Engineer: The target is a response regulatory domain-containing protein: MAKVMVVDDAYSDLQVMESILRSAGHEVVTYLDGEHLEEKIVVERPDVLLLDIVMPKRNGFDVLRGLRKDQRTKQTHVVVVSSKNQESDRLWGLKQGADEYLPKPFTAEQLLTAVRRFAR

The starting binder is a nanobody: QLQLVESGGGLVQAGGSLRLSCTASGSVYRMGWFRQGPGKEREFVAYIYVGSGITYYADSVKGRFTISRDNAKNTLYLQMNSLKSEDTAVYYCAATDLNYPSGTEVWGKGTRVTVSS

Predicted starting complex, target first:
């Protein structure tokens, strides 16, 4: 099982993802924004980050680029979770350094499959 | 301004059934039910993305609760069967405005469900 960090500014989406992941036996930590995310990753040491790209203070792609430039976090496994569901959005997300792209809405099985790649 | 009005809460015997309703004043992207029991943190119960119809259930309610939606009435339902004392809580409807799918969800005032032995 994995330690999963989830970053999404929508409380309901965080609760849904946390519930699915915990029911599958994962350890979960959640944040409502991407502020100081590099420091949070260093403290929590997650196996995978689920990152929503639409956030009010910092675009999730800006956050992702920041993680990839920081020596402490550049190897962190990242699944981008997004309501942007066009193929061009996916390709751009992967180009920005995401390991996986999960469009919203997703099924529980799709979420768990995306995380399973990074489970211990 | 998107507004949500819940109804259907009440006192019910263990093993019984209850149906909650939540009517939204405008178009919604996603809706769901959350609950907060005595001395507990608010927890996810059931949720739906309106367009796709994809639903989610908390493990504690799977097989007993069913979420559904009447699109014509803009109303979300939670059918609760085989109720247990641990289902006692204030049940909140939450929704995200269709015009702001990434936006902050709107919450209803809640409806109380009490399950007695």
């Amino acid at each position: 099982m994995a330690k999963v960090m989830v970053v999404d500014d929508a409380y309901s989406d965080l609760q849904v993802m946390e519930s699915i992941l915990r029911s599958a036996g994962h350890e979960v930590v959640t944040y409502l924004d991407g502020e100081h995310l590099e420091e949070k990753i260093v403290v929590e040491r997650p196996d995978v980050l689920l990152l929503d790209i639409v956030m009010p203070k910092r675009n999730g792609f800006d956050v992702l680029r920041g993680l990839r430039k920081d020596q402490r976090t550049k190897q962190t496994h990242v699944v981008v979770v997004s309501s942007k569901n066009q193929e061009s959005d996916r390709l751009w997300g992967l180009k920005q350094g995401a390991d996986e792209y999960l469009p919203k809405p997703f099924t529980a099985e799709q979420l768990l499959t995306a995380v399973r790649r990074f489970a211990r | 301004q998107l507004q949500l009005v819940e109804s259907g809460g009440g006192l019910v015997q263990a093993g019984g059934s209850l149906r909650l309703s939540c009517t939204a004043s405008g178009s919604v992207y996603r809706m769901g039910w959350f609950r907060q029991g005595p001395g507990k943190e608010r927890e996810f119960v059931a949720y739906i993305y309106v367009g796709s119809g994809i639903t989610y259930y908390a493990d504690s309610v799977k097989g007993r609760f069913t979420i559904s939606r009447d699109n014509a009435k803009n109303t979300l339902y939670l059918q609760m069967n085989s109720l247990k004392s641990e289902d006692t809580a204030v049940y909140y409807c939450a929704a995200t405005d269709l015009n702001y799918p990434s936006g902050t969800e709107v919450w209803g005032k809640g409806t109380r469900v009490t399950v007695s032995s």

Where do they meet?

Analyst: The site spans the target's helix from Tyr11 to Ser23, the preceding Asp9 and Ala10, Asp52 and Val54 nearby, and the loop from Lys104 to Thr107. Numbering is sequential along each chain, without an antibody scheme. All structures and binding effects here are computed, not measured. Each step mutates the reference, meaning the best binder so far.

Engineer: Binder Arg30 forms a salt bridge with target Asp13, while binder Tyr49 hydrogen-bonds to that aspartate and touches target Pro105. Tell me whether Arg30His with Tyr49Phe affects binding.

Analyst: It seems to: predicted binding weakens. The variant cannot be placed reliably on the target. Histidine is mostly neutral and phenylalanine lacks the hydroxyl, so Asp13 plausibly loses both partners.

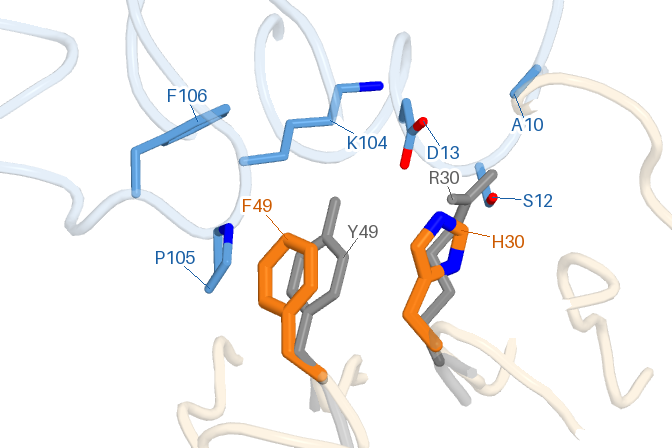
Arg30His and Tyr49Phe near target Asp13 and Pro105, with old side chains gray, new ones orange and target residues blue. Each close-up shows one of several predicted models, with close polar atoms joined by dashes; the text follows the consensus of the predictions, so the two can differ.

Engineer: Binder Ile54 lies against target Pro105, Phe106 and Thr107, sharing the proline with Tyr49. Does Tyr49Val with Ile54Gln weaken binding?

Analyst: Yes, it is predicted to. No dependable arrangement emerges, but a smaller side chain and a more polar one may cover that loop poorly.

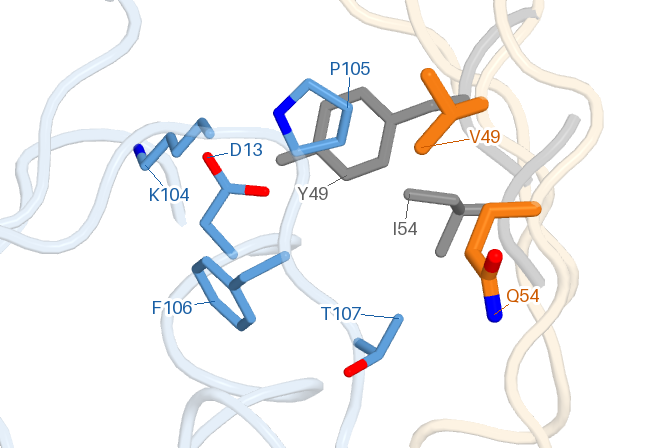
Tyr49Val and Ile54Gln, overlaid on the reference pose, near target Asp13 and Pro105.

Engineer: Binder Ser102 touches target Val54. Classify the effect on binding of Ser102Asn together with Ile54Asn, at the target's Pro105 loop.

Analyst: Decreased, by prediction, with the binding geometry uncertain. Asparagine may be too polar for either nonpolar contact.

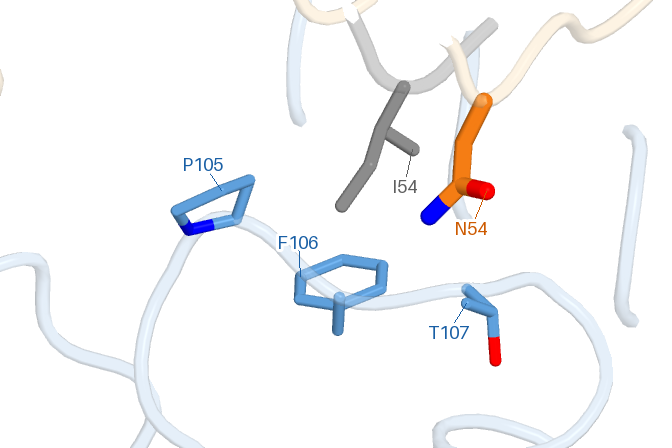
Ile54Asn beside target Pro105, Phe106 and Thr107.

Engineer: Binder Glu105 touches target Ala10 and hydrogen-bonds to the backbone of Tyr11 and Ser12, plus the Ser12 side chain. In which direction does Glu105Tyr, with Ile54Phe at the loop, push binding?

Analyst: Downward, in the prediction, and no clear pose remains. Tyrosine cannot reproduce a carboxylate's hold on the start of the helix, and either new ring might crowd its surroundings.

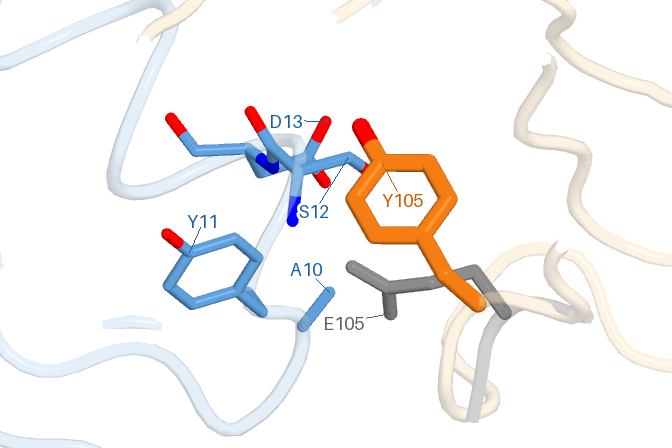
Glu105Tyr, overlaid on the reference pose, near target Tyr11 and Ser12.

Engineer: Binder Tyr47 hydrogen-bonds to target Ser12 and touches Val16. Binder Tyr56 covers target Val16 and Ile20 and bonds to the Phe106 backbone. What would you expect from Tyr47Asp with Tyr56Arg?

Analyst: Probably weaker binding. The new contacts are unresolved, but trading two rings for charges likely suits this hydrophobic helix face badly.

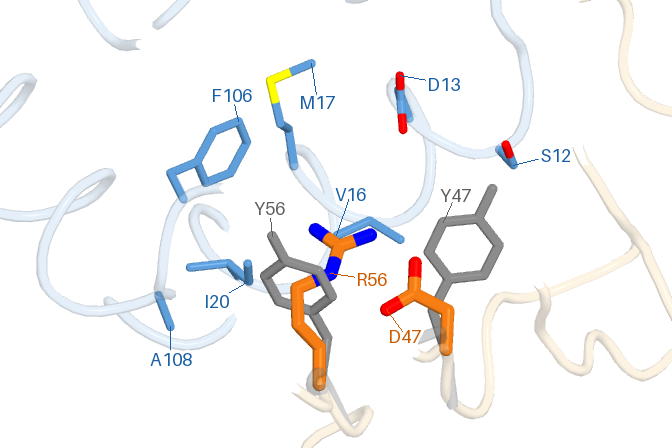
Tyr47Asp and Tyr56Arg, overlaid on the reference pose, near target Ser12, Val16 and Ile20.

Engineer: Should Tyr49Phe with Tyr56Asp go into the affinity-maturation round? The first tyrosine meets target Asp13 and Pro105, the second Val16, Ile20 and Phe106.

Analyst: No; the pair is predicted to undermine binding. It yields no trustworthy pose. Aspartate beside hydrophobic residues is a plausible cause, though the lost hydroxyl at binder position 49 could contribute.

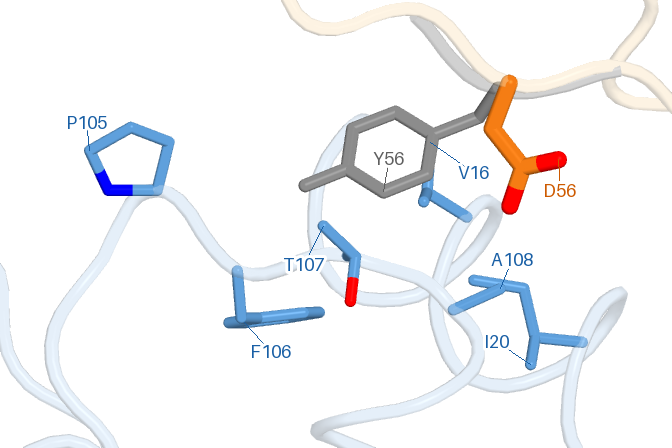
Tyr56Asp, overlaid on the reference pose, near target Val16, Ile20 and Phe106.

Engineer: Tell me whether Arg30Ala with Tyr49Lys, replacing both partners of target Asp13, affects binding.

Analyst: It seems to: modelled binding weakens, so the starting design remains the reference. Placement is uncertain, and a lysine at 49 apparently cannot make up for losing both the arginine and the ring.

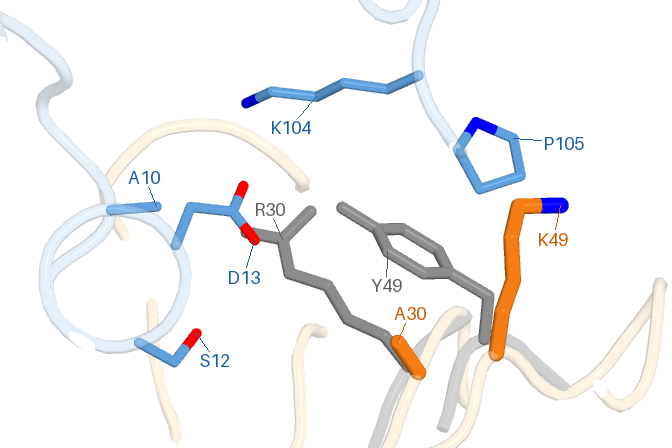
Arg30Ala and Tyr49Lys, overlaid on the reference pose, near target Asp13 and Lys104.

Engineer: Binder Thr96 has no stable target contact, and Glu105 holds the start of the target helix. Does Thr96Val with Glu105Asp weaken binding?

Analyst: No, it strengthens predicted binding, and this becomes the reference. Val96 grazes target Ser12. Asp105 keeps the hydrogen bonds to target Tyr11 and Ser12, with less packing. A shorter carboxylate may cap the helix with less flexibility to lose, but neither mutation is tested alone.

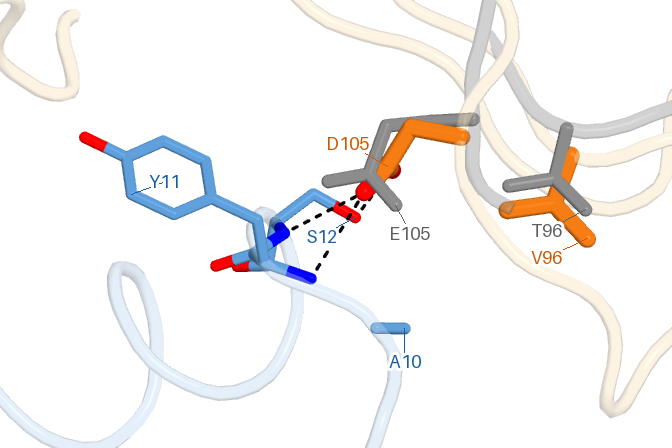
Thr96Val and Glu105Asp near target Ala10, Tyr11 and Ser12.

Engineer: Binder Ser102 rests on target Val54, and binder Gly103 brushes target Ala10. Classify the effect of Ser102Thr with Gly103Ser.

Analyst: Decreased binding is predicted. Thr102 still meets the valine, while Ser103 makes no lasting contact. Such small differences explain little, though the binder loop may need glycine's flexibility.

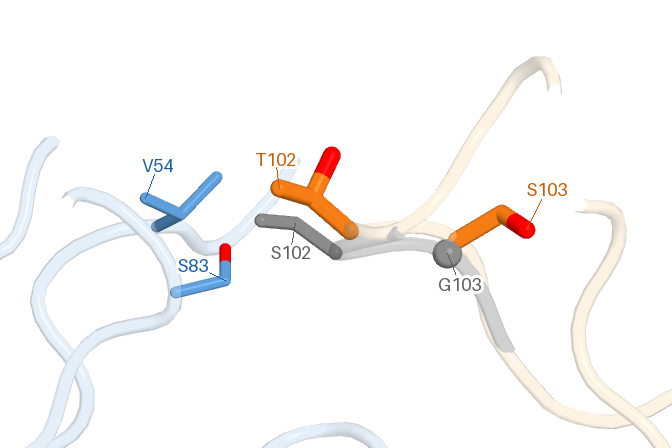
Ser102Thr and Gly103Ser near target Val54 and Ser83.

Engineer: Binder Tyr49 meets target Asp13 and Pro105, and binder Asp105 bonds to target Tyr11 and Ser12. In which direction does Tyr49Leu with Asp105Glu push binding?

Analyst: Downward, as modelled. Leu49 loses the Asp13 bond and only skims target Pro105 and Phe106, while Glu105 keeps the helix bonds. The binder shifts, gaining some contacts but parting its Tyr47 from target Ser12. Either mutation could be responsible.

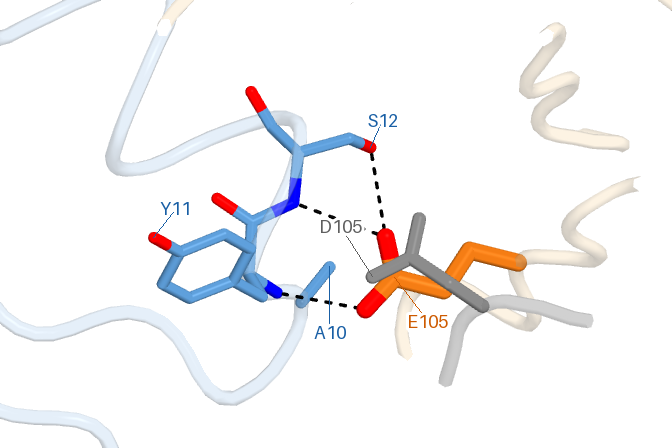
Asp105Glu beside target Ala10, Tyr11 and Ser12.

Engineer: Binder Arg30 now bonds to target Ser12 as well as Asp13, close to the like-charged Lys104. Binder Tyr56 still meets target Val16, Ile20 and the Phe106 backbone. What do you expect from Arg30Pro with Tyr56Phe?

Analyst: Probably much weaker binding. No convincing pose results. Proline removes the charge and may distort the binder's backbone, while phenylalanine lacks the hydroxyl needed to bond with Phe106.

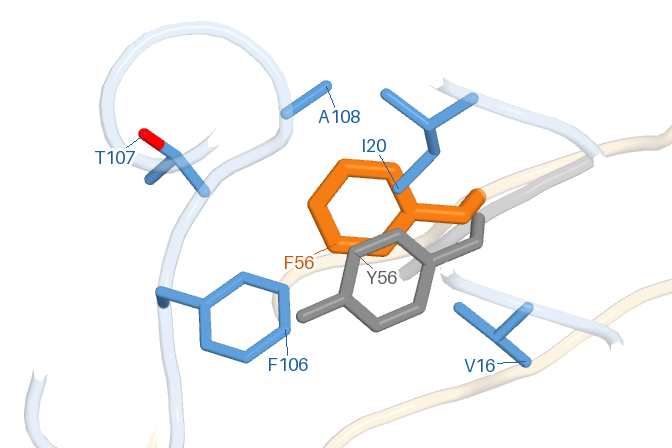
Tyr56Phe, overlaid on the reference pose, near target Val16, Ile20 and Phe106.

Engineer: Binder Leu98 has no consistent target contact, and binder Thr104 touches target Asp9. Should Leu98Glu with Thr104Arg go into the maturation round?

Analyst: Yes; predicted binding rises greatly, making this the reference. Arg104 forms a salt bridge with target Asp9, lies against Ala10 and hydrogen-bonds to the Val54 backbone. Glu98 makes no stable contact, and binder Tyr49 loses its bond to target Asp13. Arginine's reach and charge likely explain the gain, although Glu98 may contribute.

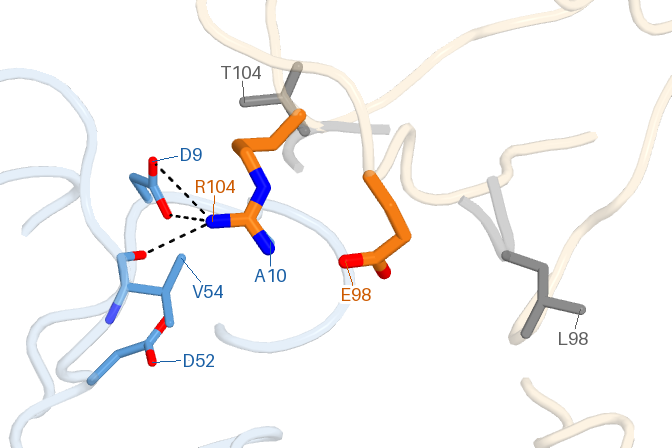
Leu98Glu and Thr104Arg with target Asp9, Ala10, Asp52 and Val54.

Engineer: Binder Arg30 and Arg104 pair with target Asp13 and Asp9, respectively. Tell me whether Arg30Gly with Arg104Tyr affects binding.

Analyst: It seems to: computed binding weakens sharply. Gly30 has no lasting contact, and Tyr104 only grazes target Asp9 and Pro56. Binder Tyr49 regains its Asp13 bond and binder Ser52 meets target Pro105, but these apparently cannot replace the salt bridges.

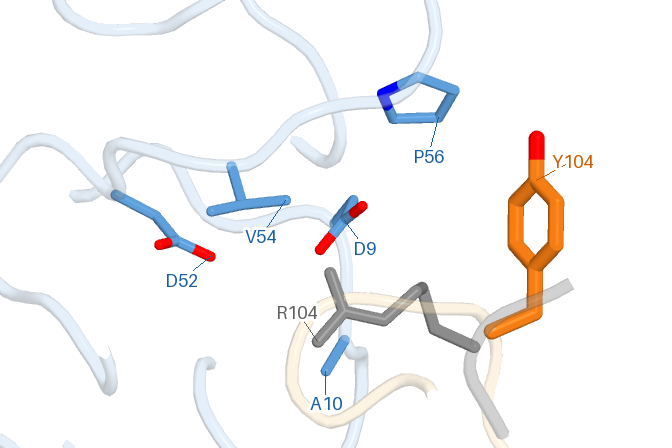
Arg104Tyr near target Asp9, Val54 and Pro56.

Engineer: Binder Tyr49 and Ile54 both rest on target Pro105. Does Tyr49Leu with Ile54Val weaken binding?

Analyst: Yes, by a large predicted margin. Leu49 still touches the proline, but the new valine meets target Thr107 instead. The binder shifts, and its Tyr47 again loses the bond to target Ser12. Both variants carrying Leu49 move similarly, suggesting that the tyrosine helps set the binder's orientation.

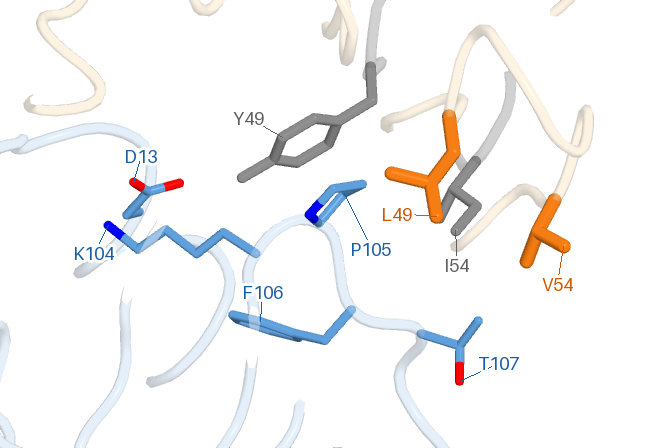
Tyr49Leu and Ile54Val near target Pro105, Phe106 and Thr107.

Engineer: Binder Tyr47 and Asp105 both hydrogen-bond to target Ser12, and Asp105 also holds the helix backbone. Classify the effect of Tyr47Asn with Asp105Asn.

Analyst: Greatly decreased, by prediction, with no reliable placement. Asn47 lacks the ring that covers target Val16, and neutral Asn105 probably caps the helix less well.

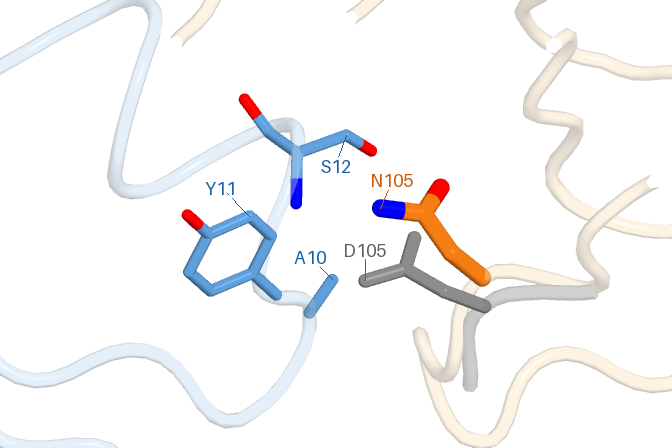
Asp105Asn, overlaid on the reference pose, near target Tyr11 and Ser12.

Engineer: Neither Val28 nor Tyr100 of the binder touches the target consistently. In which direction does Val28Thr with Tyr100Ser push binding?

Analyst: Nowhere; predicted binding stays about the same, and the reference stands. Neither replacement engages the target, which probably explains the tolerance.

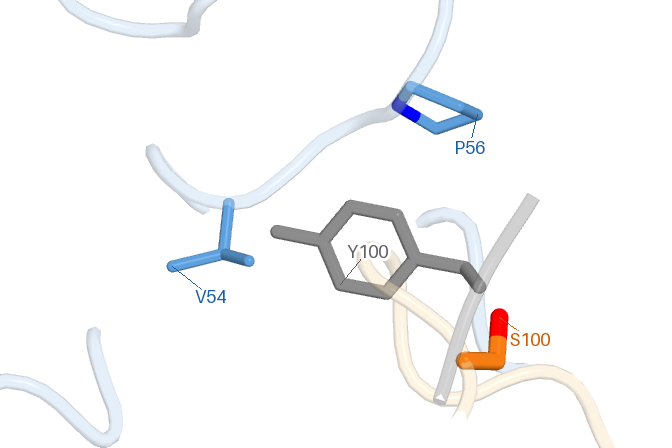
Tyr100Ser with target Val54 and Pro56.

Engineer: Which design comes out best overall?

Analyst: The one carrying Thr96Val, Leu98Glu, Thr104Arg and Glu105Asp. It is predicted to bind far better than the start, with a confidently modelled interface: QLQLVESGGGLVQAGGSLRLSCTASGSVYRMGWFRQGPGKEREFVAYIYVGSGITYYADSVKGRFTISRDNAKNTLYLQMNSLKSEDTAVYYCAAVDENYPSGRDVWGKGTRVTVSS

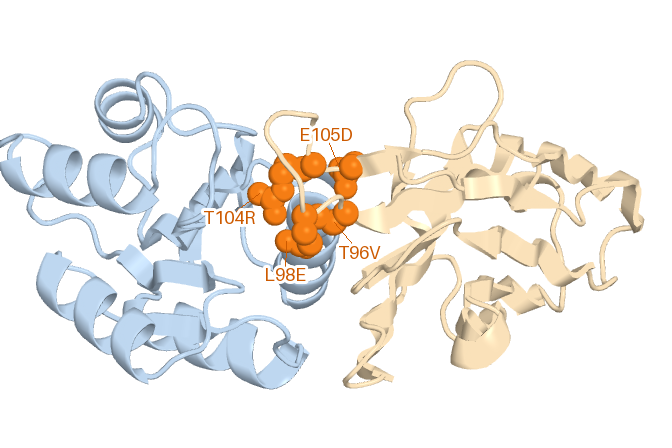
The final complex, with the target pale blue, the binder pale orange and side chains that differ from the start as orange spheres.

Engineer: What does this target want from a binder?

Analyst: The predictions favor arginines at binder positions 30 and 104, facing target Asp13 and Asp9. They also favor a carboxylate at binder 105, aspartate in the best design, where the start of the target helix exposes backbone amides at Tyr11 and Ser12.

Aromatic residues carry much of the rest. Binder Phe34, Phe44 and Trp107 line the helix, while Tyr47 and Tyr56 cover target Val16 and bond to Ser12 and the Phe106 backbone, respectively. Binder Tyr49 and Ile54 sit on target Pro105, and binder Asp59 bonds to target Ser23.

The predictions argue against removing the salt bridges, neutralizing binder 105, placing charges against target Val16 and Ile20, or shrinking the side chains on Pro105. Because every step pairs two mutations, each single-position preference remains an inference.